# Shaping a minibinder against a Panacea domain-containing protein

The surface covered by this binder is a mostly helical patch on a Panacea domain-containing protein from Bacillaceae, where aromatic side chains lie among charged ones. The binder is a 64-residue minibinder that meets it with two helices and an N-terminal loop. All structures and binding effects described here are computed predictions, and none has been measured.

Target sequence: MVKDILDISAALKKMYHSIYETTADFTEMKLHKMLYFAQKTHYMHFGEWLFNEDFEGWIHGPVNRKVRDAFVILPYNAITELTEKEEFTLREVTFEYGKYTAWELREMSHEEDAYKKSRVGLREDENGSEVINKQSIISDIRDNDYEDWNCEVH

Starting binder sequence: MKKIIPDEDLTPEERERRRRAERAIRRLRKLIVDLFDSMSEEGQKEALEAYREAHEEYLRIFAQ

Co-folded model of the target and the binder:
Amino acid sequence: MVKDILDISAALKKMYHSIYETTADFTEMKLHKMLYFAQKTHYMHFGEWLFNEDFEGWIHGPVNRKVRDAFVILPYNAITELTEKEEFTLREVTFEYGKYTAWELREMSHEEDAYKKSRVGLREDENGSEVINKQSIISDIRDNDYEDWNCEVH
Amino acid sequence: MKKIIPDEDLTPEERERRRRAERAIRRLRKLIVDLFDSMSEEGQKEALEAYREAHEEYLRIFAQ
């Protein structure tokens, strides 16, 4: 059964705390970008979505409104039973993307064609909320082989 | 908080050792992904443990 994005968010925060021994820099912006790359990563590895909820292409990158609304109360010590695939994905994303600042992750998300497509017709400074299409995320995966995806960022 | 040691704080030999460790982790990742559905549940758990241990070893050496 596919988990709710908030369960994944809490598990990601817990993984982050476990690896980096803090959540002081685990900002809302950082969480949203790490969730986006976790979703992409999970599909790339296993052909499955980590969660069913969609992201919207906001001015500063992918955003999910449920996550935005719940961020302030998001626990870092939740007991969420992860499948092996889920744990693998969250560990990889925390290691590979968690080392970047929120700003760096924002820049990386802006390079995603799926994000760019959600912004078509908007000015750079214009707010927008178009859904980032799952098929566009799949296209981004297919344009890159697995090794290029393996955090060969910049 | 653990932070990855910046490249400027490493000797050229240490940078090369780090790059080899990173390649080893990427190769392990690819192997696990490619074989995941062919593993037993016990094998999957063992692979996750090996993956976790590889990352922890990396952080022990290259983070401060």

Each trial makes one or more substitutions in the baseline, the best design so far, and is compared with it.

## The middle of helix 1

Problem 1. What happens when V33Y puts a tyrosine in the binder's first helix?

Solution. The modelled interaction gets much weaker. Val33 rests against the target's His45 and Phe88. Tyr33 keeps His45 but leaves Phe88, reaching target Met44 and hydrogen bonding to Asp145. The binder shifts, and its Arg29 loses a salt bridge to target Glu96. The ring is probably too large for this site, and the baseline keeps valine.

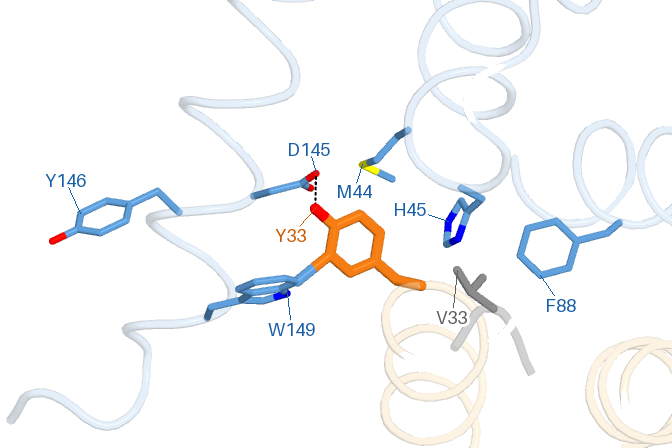
V33Y near target Met44, His45, Phe88 and Asp145, with the old side chain gray, the new one orange and target residues blue. Only one of the repeated predictions is pictured each time, with dashes for its possible hydrogen bonds; some don't hold up in repeat predictions, and the text doesn't count them.

Problem 2. How does V33I, which adds a single carbon at the same position, compare?

Solution. It weakens the modelled interaction and is dropped. Ile33 touches target His45 and Phe88 just as valine does, so the contacts do not explain the loss. A tight fit is one possibility.

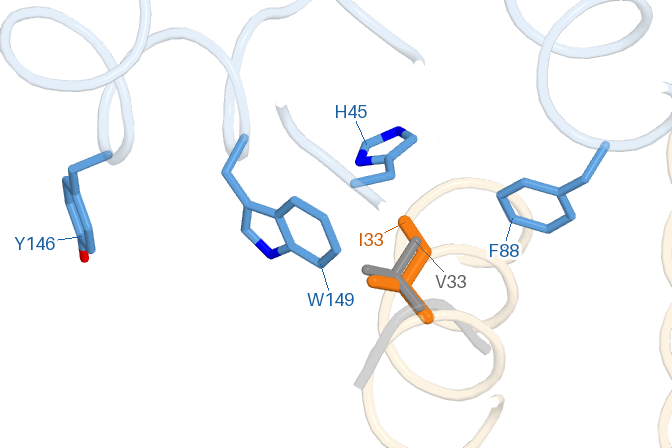
V33I beside target His45 and Phe88.

## The far end of helix 2

Problem 3. What does H55L do in the binder's second helix?

Solution. The modelled interaction gets stronger, and H55L enters the baseline. His55 lies against target Phe95, while Leu55 touches both Phe95 and Arg91. A nonpolar side chain plausibly suits an aromatic ring and the hydrocarbon stem of an arginine better than polar histidine does. The gain comes even though binder Ile25 loses touch with Phe95.

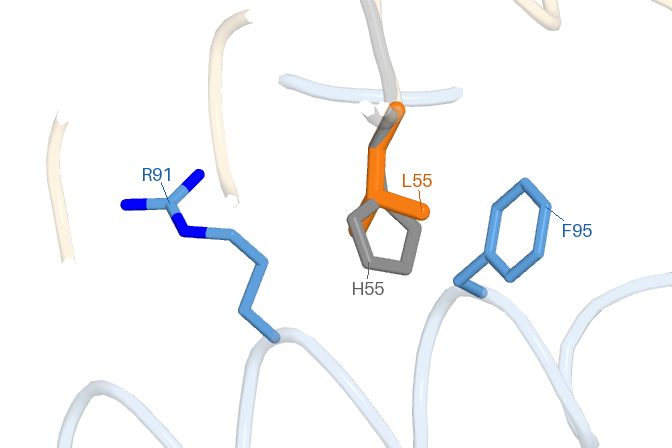
H55L with target Arg91 and Phe95.

Problem 4. One turn further along, what is the effect of L59Y?

Solution. The result is a weaker modelled interaction, so leucine stays. Leu59 sits on target Phe95, and Tyr59 gives that up for Ile19. Binder Phe36 and Leu48 also lose contact with target Glu84 and Glu87, respectively. In this setting, reaching Ile19 may not make up for leaving Phe95.

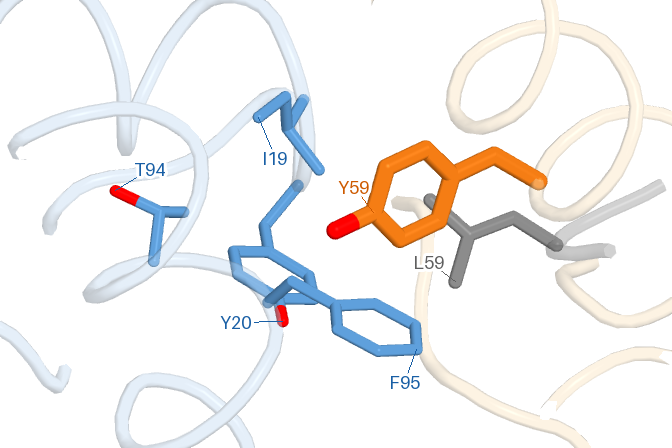
L59Y among target Ile19, Tyr20, Thr94 and Phe95.

## Helix 1 toward its C-terminus

Problem 5. How does the binder respond to the hydroxyl added by F36Y?

Solution. Its modelled interaction becomes far weaker, and F36Y is discarded. Phe36 nestles against target Phe46, Glu84 and Lys85. Tyr36 stays on Lys85 and hydrogen bonds to Glu84, but loses Phe46. The new bond probably cannot repay the loss of packing between aromatic rings.

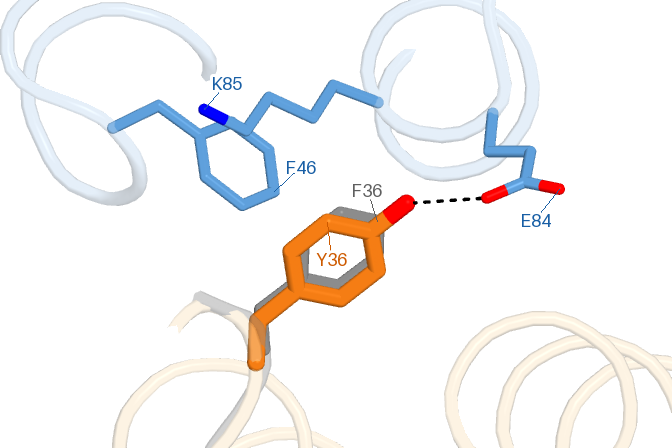
F36Y with target Phe46, Glu84 and Lys85.

Problem 6. What follows from V33L, which moves the branch of the side chain away from the backbone?

Solution. The modelled interaction weakens sharply, and valine remains. Leu33 keeps target His45 and Phe88 and adds Phe46. Nearby, however, binder Asp37 loses its salt bridge to target Lys85, and binder Phe36 comes away from Glu84. The longer side chain seems to gain its contact at its neighbours' expense.

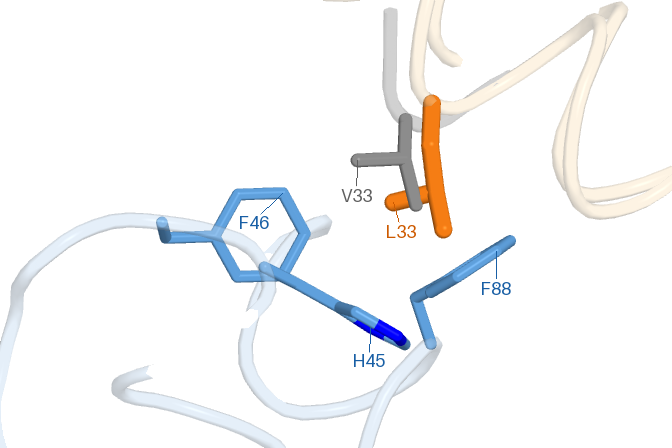
V33L against target His45, Phe46 and Phe88.

## Across the two helices

Problem 7. What does A54L, in helix 2, do to the design?

Solution. It makes the modelled interaction stronger and is carried forward with H55L. Neither Ala54 nor Leu54 has a steady contact with the target. Elsewhere, binder Ile25 returns to target Phe95, while binder Arg29 leaves target Trp149. Leucine may help the binder's helices settle together, but the contacts give no direct explanation.

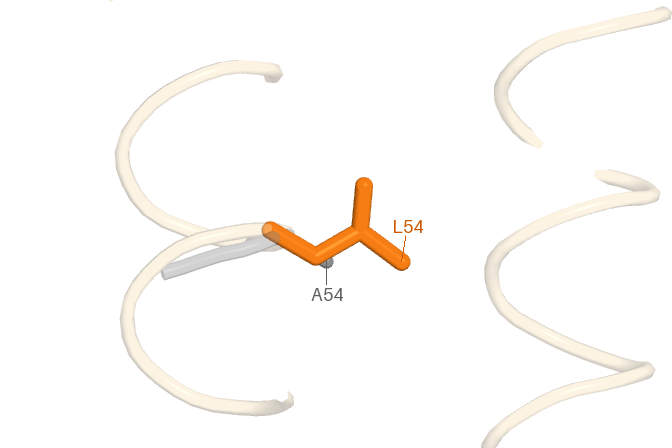
A54L, with no target residue close enough to be drawn.

Problem 8. What comes of R29N/L59V, which shortens a side chain in each helix?

Solution. Together they give a weaker modelled interaction, and neither is kept. Arg29 lies along target Phe88 and forms salt bridges with Glu92 and Glu96. Neutral Asn29 retains Phe88 and hydrogen bonds to Glu92, but cannot pair charges. Val59 loses leucine's contact with target Phe95 and only grazes Ile19. Either substitution could be responsible.

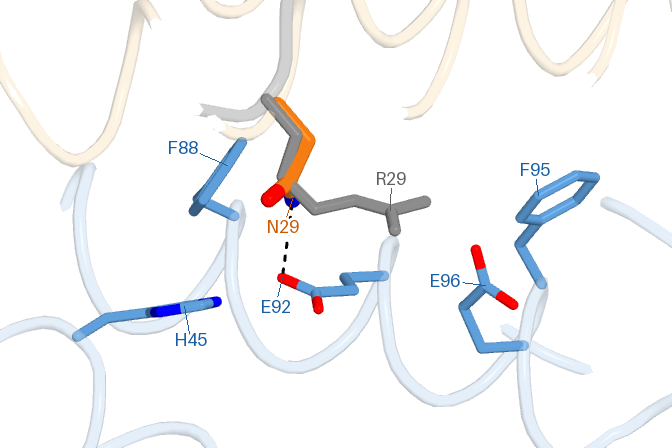
R29N with target Phe88, Glu92 and Glu96.

Problem 9. How does Y58L, late in helix 2, affect the complex?

Solution. The modelled interaction gets much weaker, so the baseline keeps tyrosine. Tyr58 leans on target Phe95, whereas Leu58 finds no lasting partner. New contacts between the binder's N-terminal loop and target Tyr20 and Glu21 do not compensate. The reach and flat face of the ring appear to matter here.

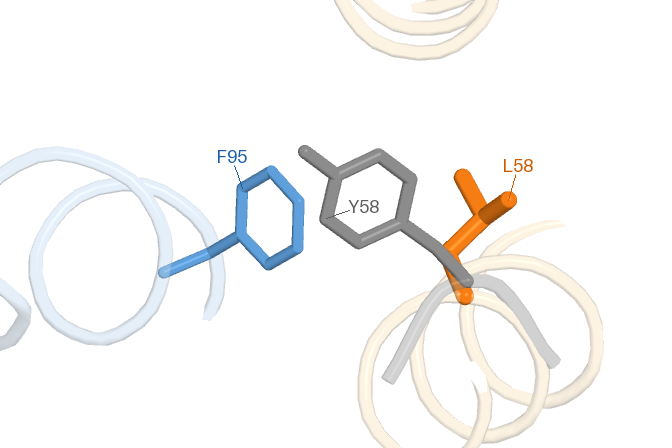
Y58L near target Phe95.

## Around the target's Phe46 and Phe88

Problem 10. What does V33I do in a baseline that now carries A54L/H55L?

Solution. Once again the modelled interaction is weaker, and valine stays. Both side chains meet target His45 and Phe88, so the contacts still offer no reason. The same result in two backgrounds suggests a real preference within the predictions.

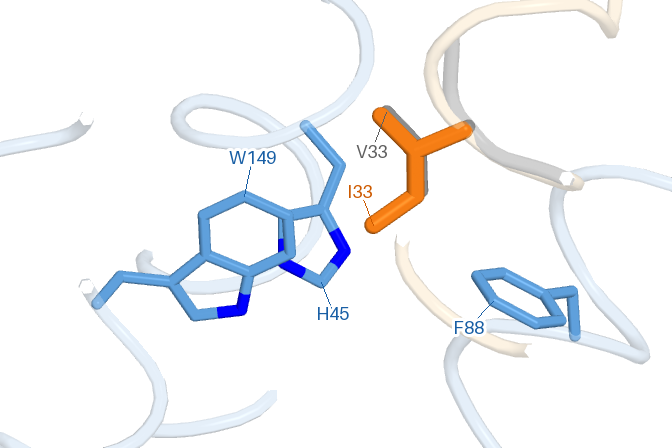
V33I with target His45, Phe88 and Trp149.

Problem 11. What is the effect of F36A, which trims a ring to a methyl group?

Solution. A far weaker modelled interaction results, and F36A is set aside. The binder cannot be placed reliably on the target, so there are no new contacts to read. Alanine presumably cannot fill the space Phe36 occupies against target Phe46, Glu84 and Lys85. Taken with F36Y, this suggests a need for a large, wholly nonpolar side chain.

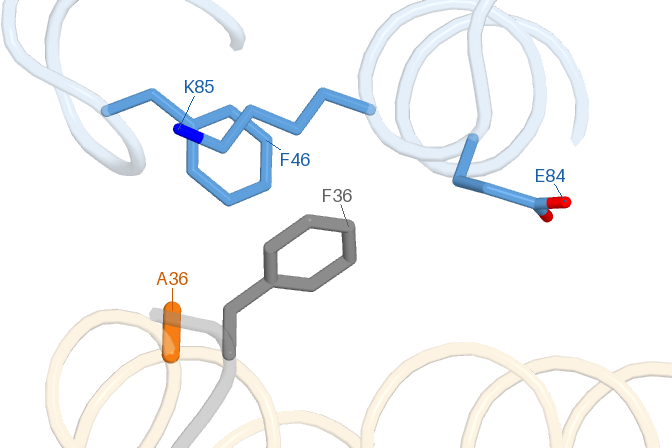
F36A with target Phe46, Glu84 and Lys85.

Problem 12. How does V33T/Y51F fare, adding a hydroxyl in helix 1 and removing one in helix 2?

Solution. The modelled interaction is greatly weakened, with no trustworthy binding arrangement, and the baseline stands. Val33 normally touches target His45 and Phe88, and Tyr51 touches target Phe88 and Arg91. Threonine brings polarity into a packed site, while phenylalanine gives up a hydrogen bonding group. This trial cannot separate their effects.

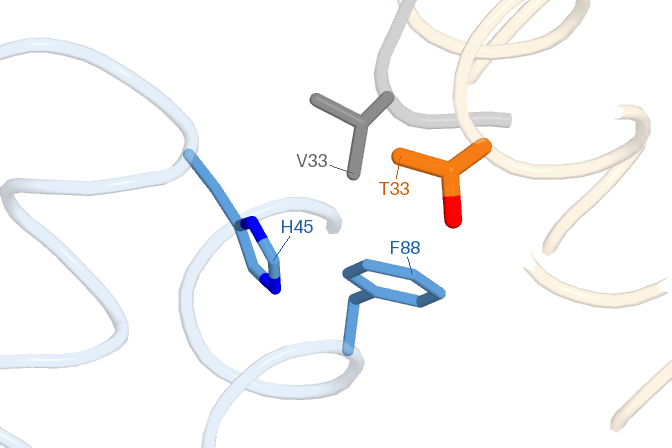
V33T near target His45 and Phe88, with the variant laid onto the earlier design's pose.

## The edges of the interface

Problem 13. What happens when D37R reverses a charge in helix 1?

Solution. The modelled interaction becomes much weaker, and aspartate is retained. Asp37 forms a salt bridge with target Lys85, while Arg37 merely brushes target Phe46. Binder Leu59 also leaves target Phe95 for Ile19. The likely cause is the exchange of an attractive charge pair for a positive group near lysine.

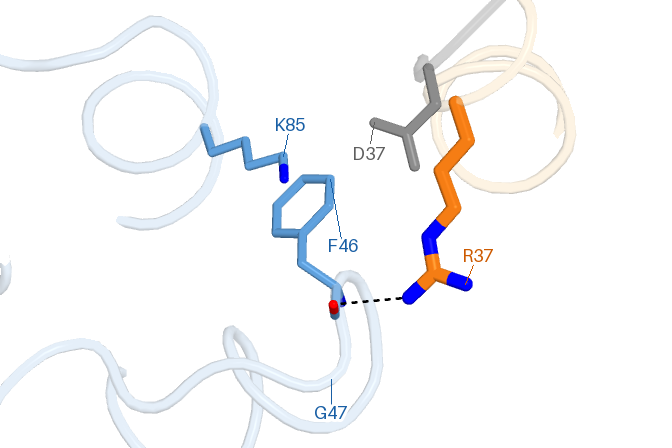
D37R near target Phe46, Gly47 and Lys85.

Problem 14. What does Q44R/L59Y do, with a substitution at each end of helix 2?

Solution. The modelled interaction gets stronger, and both join the baseline. Gln44 touches target Glu84, and Arg44 adds a salt bridge to that contact. Tyr59 now reaches target Ile19 while keeping leucine's contact with Phe95. Binder Lys2 also gains a backbone hydrogen bond to target Tyr20.

L59Y alone weakened the modelled interaction in trial 4, where it left Phe95, so its effect may depend on its surroundings. That baseline also lacked A54L, and Q44R is never tried alone, so neither member of this pair can take the credit.

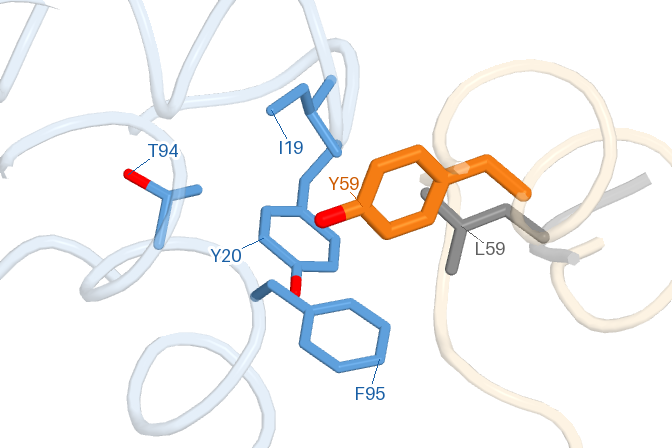
L59Y among target Ile19, Tyr20, Thr94 and Phe95.

Problem 15. What follows from E22Q/I25L, earlier in helix 1?

Solution. This pair weakens the modelled interaction and is not kept. Ile25 rests on target Phe95 and Glu22 skims it, but neither replacement holds a steady contact. The binder shifts, and its Met1 and Lys2 lose contacts with target Tyr20, Glu21 and Thr22. Isoleucine's shape may fit Phe95 better, although the charge lost at position 22 could also matter.

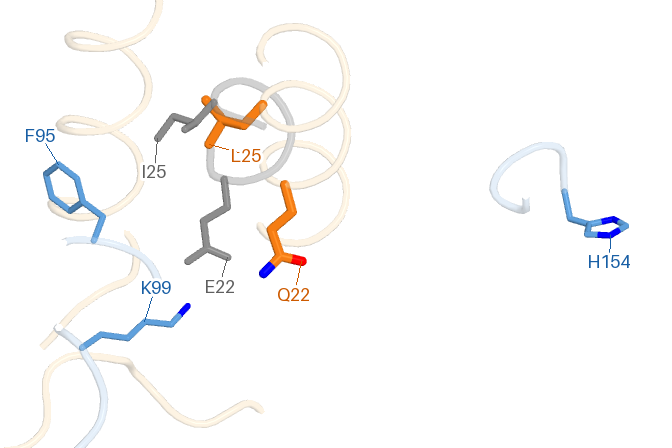
E22Q/I25L near target Phe95, Lys99 and His154.

Problem 16. How does V33L/D37E compare, lengthening side chains one turn apart in helix 1?

Solution. The modelled interaction gets weaker, leaving the baseline unchanged. Leu33 again adds target Phe46 to His45 and Phe88, and Glu37 preserves the salt bridge to target Lys85. Yet the binder shifts, and its Lys2 loses the backbone bond to target Tyr20. The loss is milder than with V33L alone, perhaps because the salt bridge survives, but the baselines differ too.

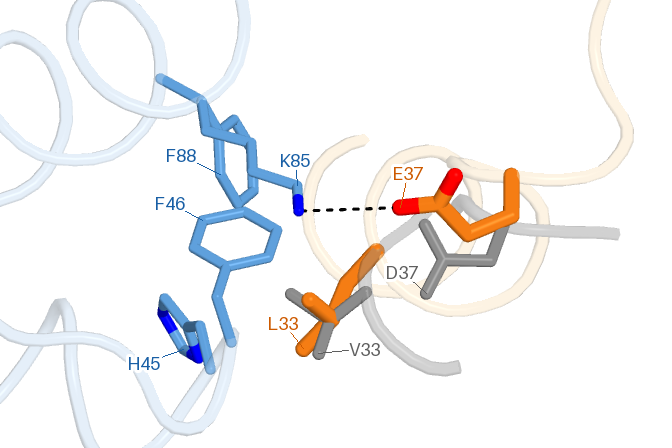
V33L/D37E with target His45, Phe46, Lys85 and Phe88.

## The whole interface

The best design is the one from trial 14, carrying Q44R/A54L/H55L/L59Y. Its modelled interaction is much stronger than that of the starting binder, and its interface is predicted with confidence.

Final binder sequence: MKKIIPDEDLTPEERERRRRAERAIRRLRKLIVDLFDSMSEEGRKEALEAYRELLEEYYRIFAQ

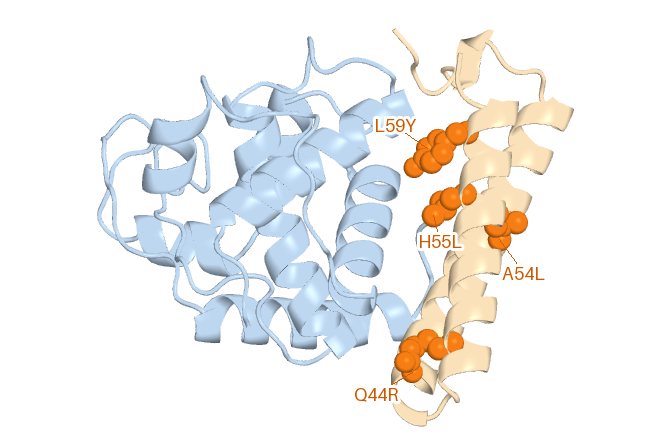
The final complex, with the target pale blue, the binder pale orange and the side chains that differ from the start as orange spheres.

The predictions favor a binder that packs around the target's Phe46, Phe88 and Phe95. Phe46 is best met by phenylalanine at binder position 36. Beside His45 and Phe88, position 33 does best with small, nonpolar valine, while binder Ile32, Leu48 and Tyr51 also cover Phe88. Target Phe95 is surrounded by binder Ile25, nonpolar Leu55 and aromatic Tyr58. Tyrosine at binder position 59 is favored only in the design with Arg44 and Leu54, where it spans target Ile19 and Phe95. Leu54 is predicted to help without a steady target contact.

Around this core, the predictions favor complementary charges: binder Asp37 opposite target Lys85 and, on evidence from paired substitutions, binder Arg29 opposite Glu92 and Glu96 and binder Arg44 opposite Glu84. They disfavor extra bulk at binder position 33, a hydroxyl or a tiny side chain at 36, a positive charge at 37, and replacing the ring at 58 with leucine.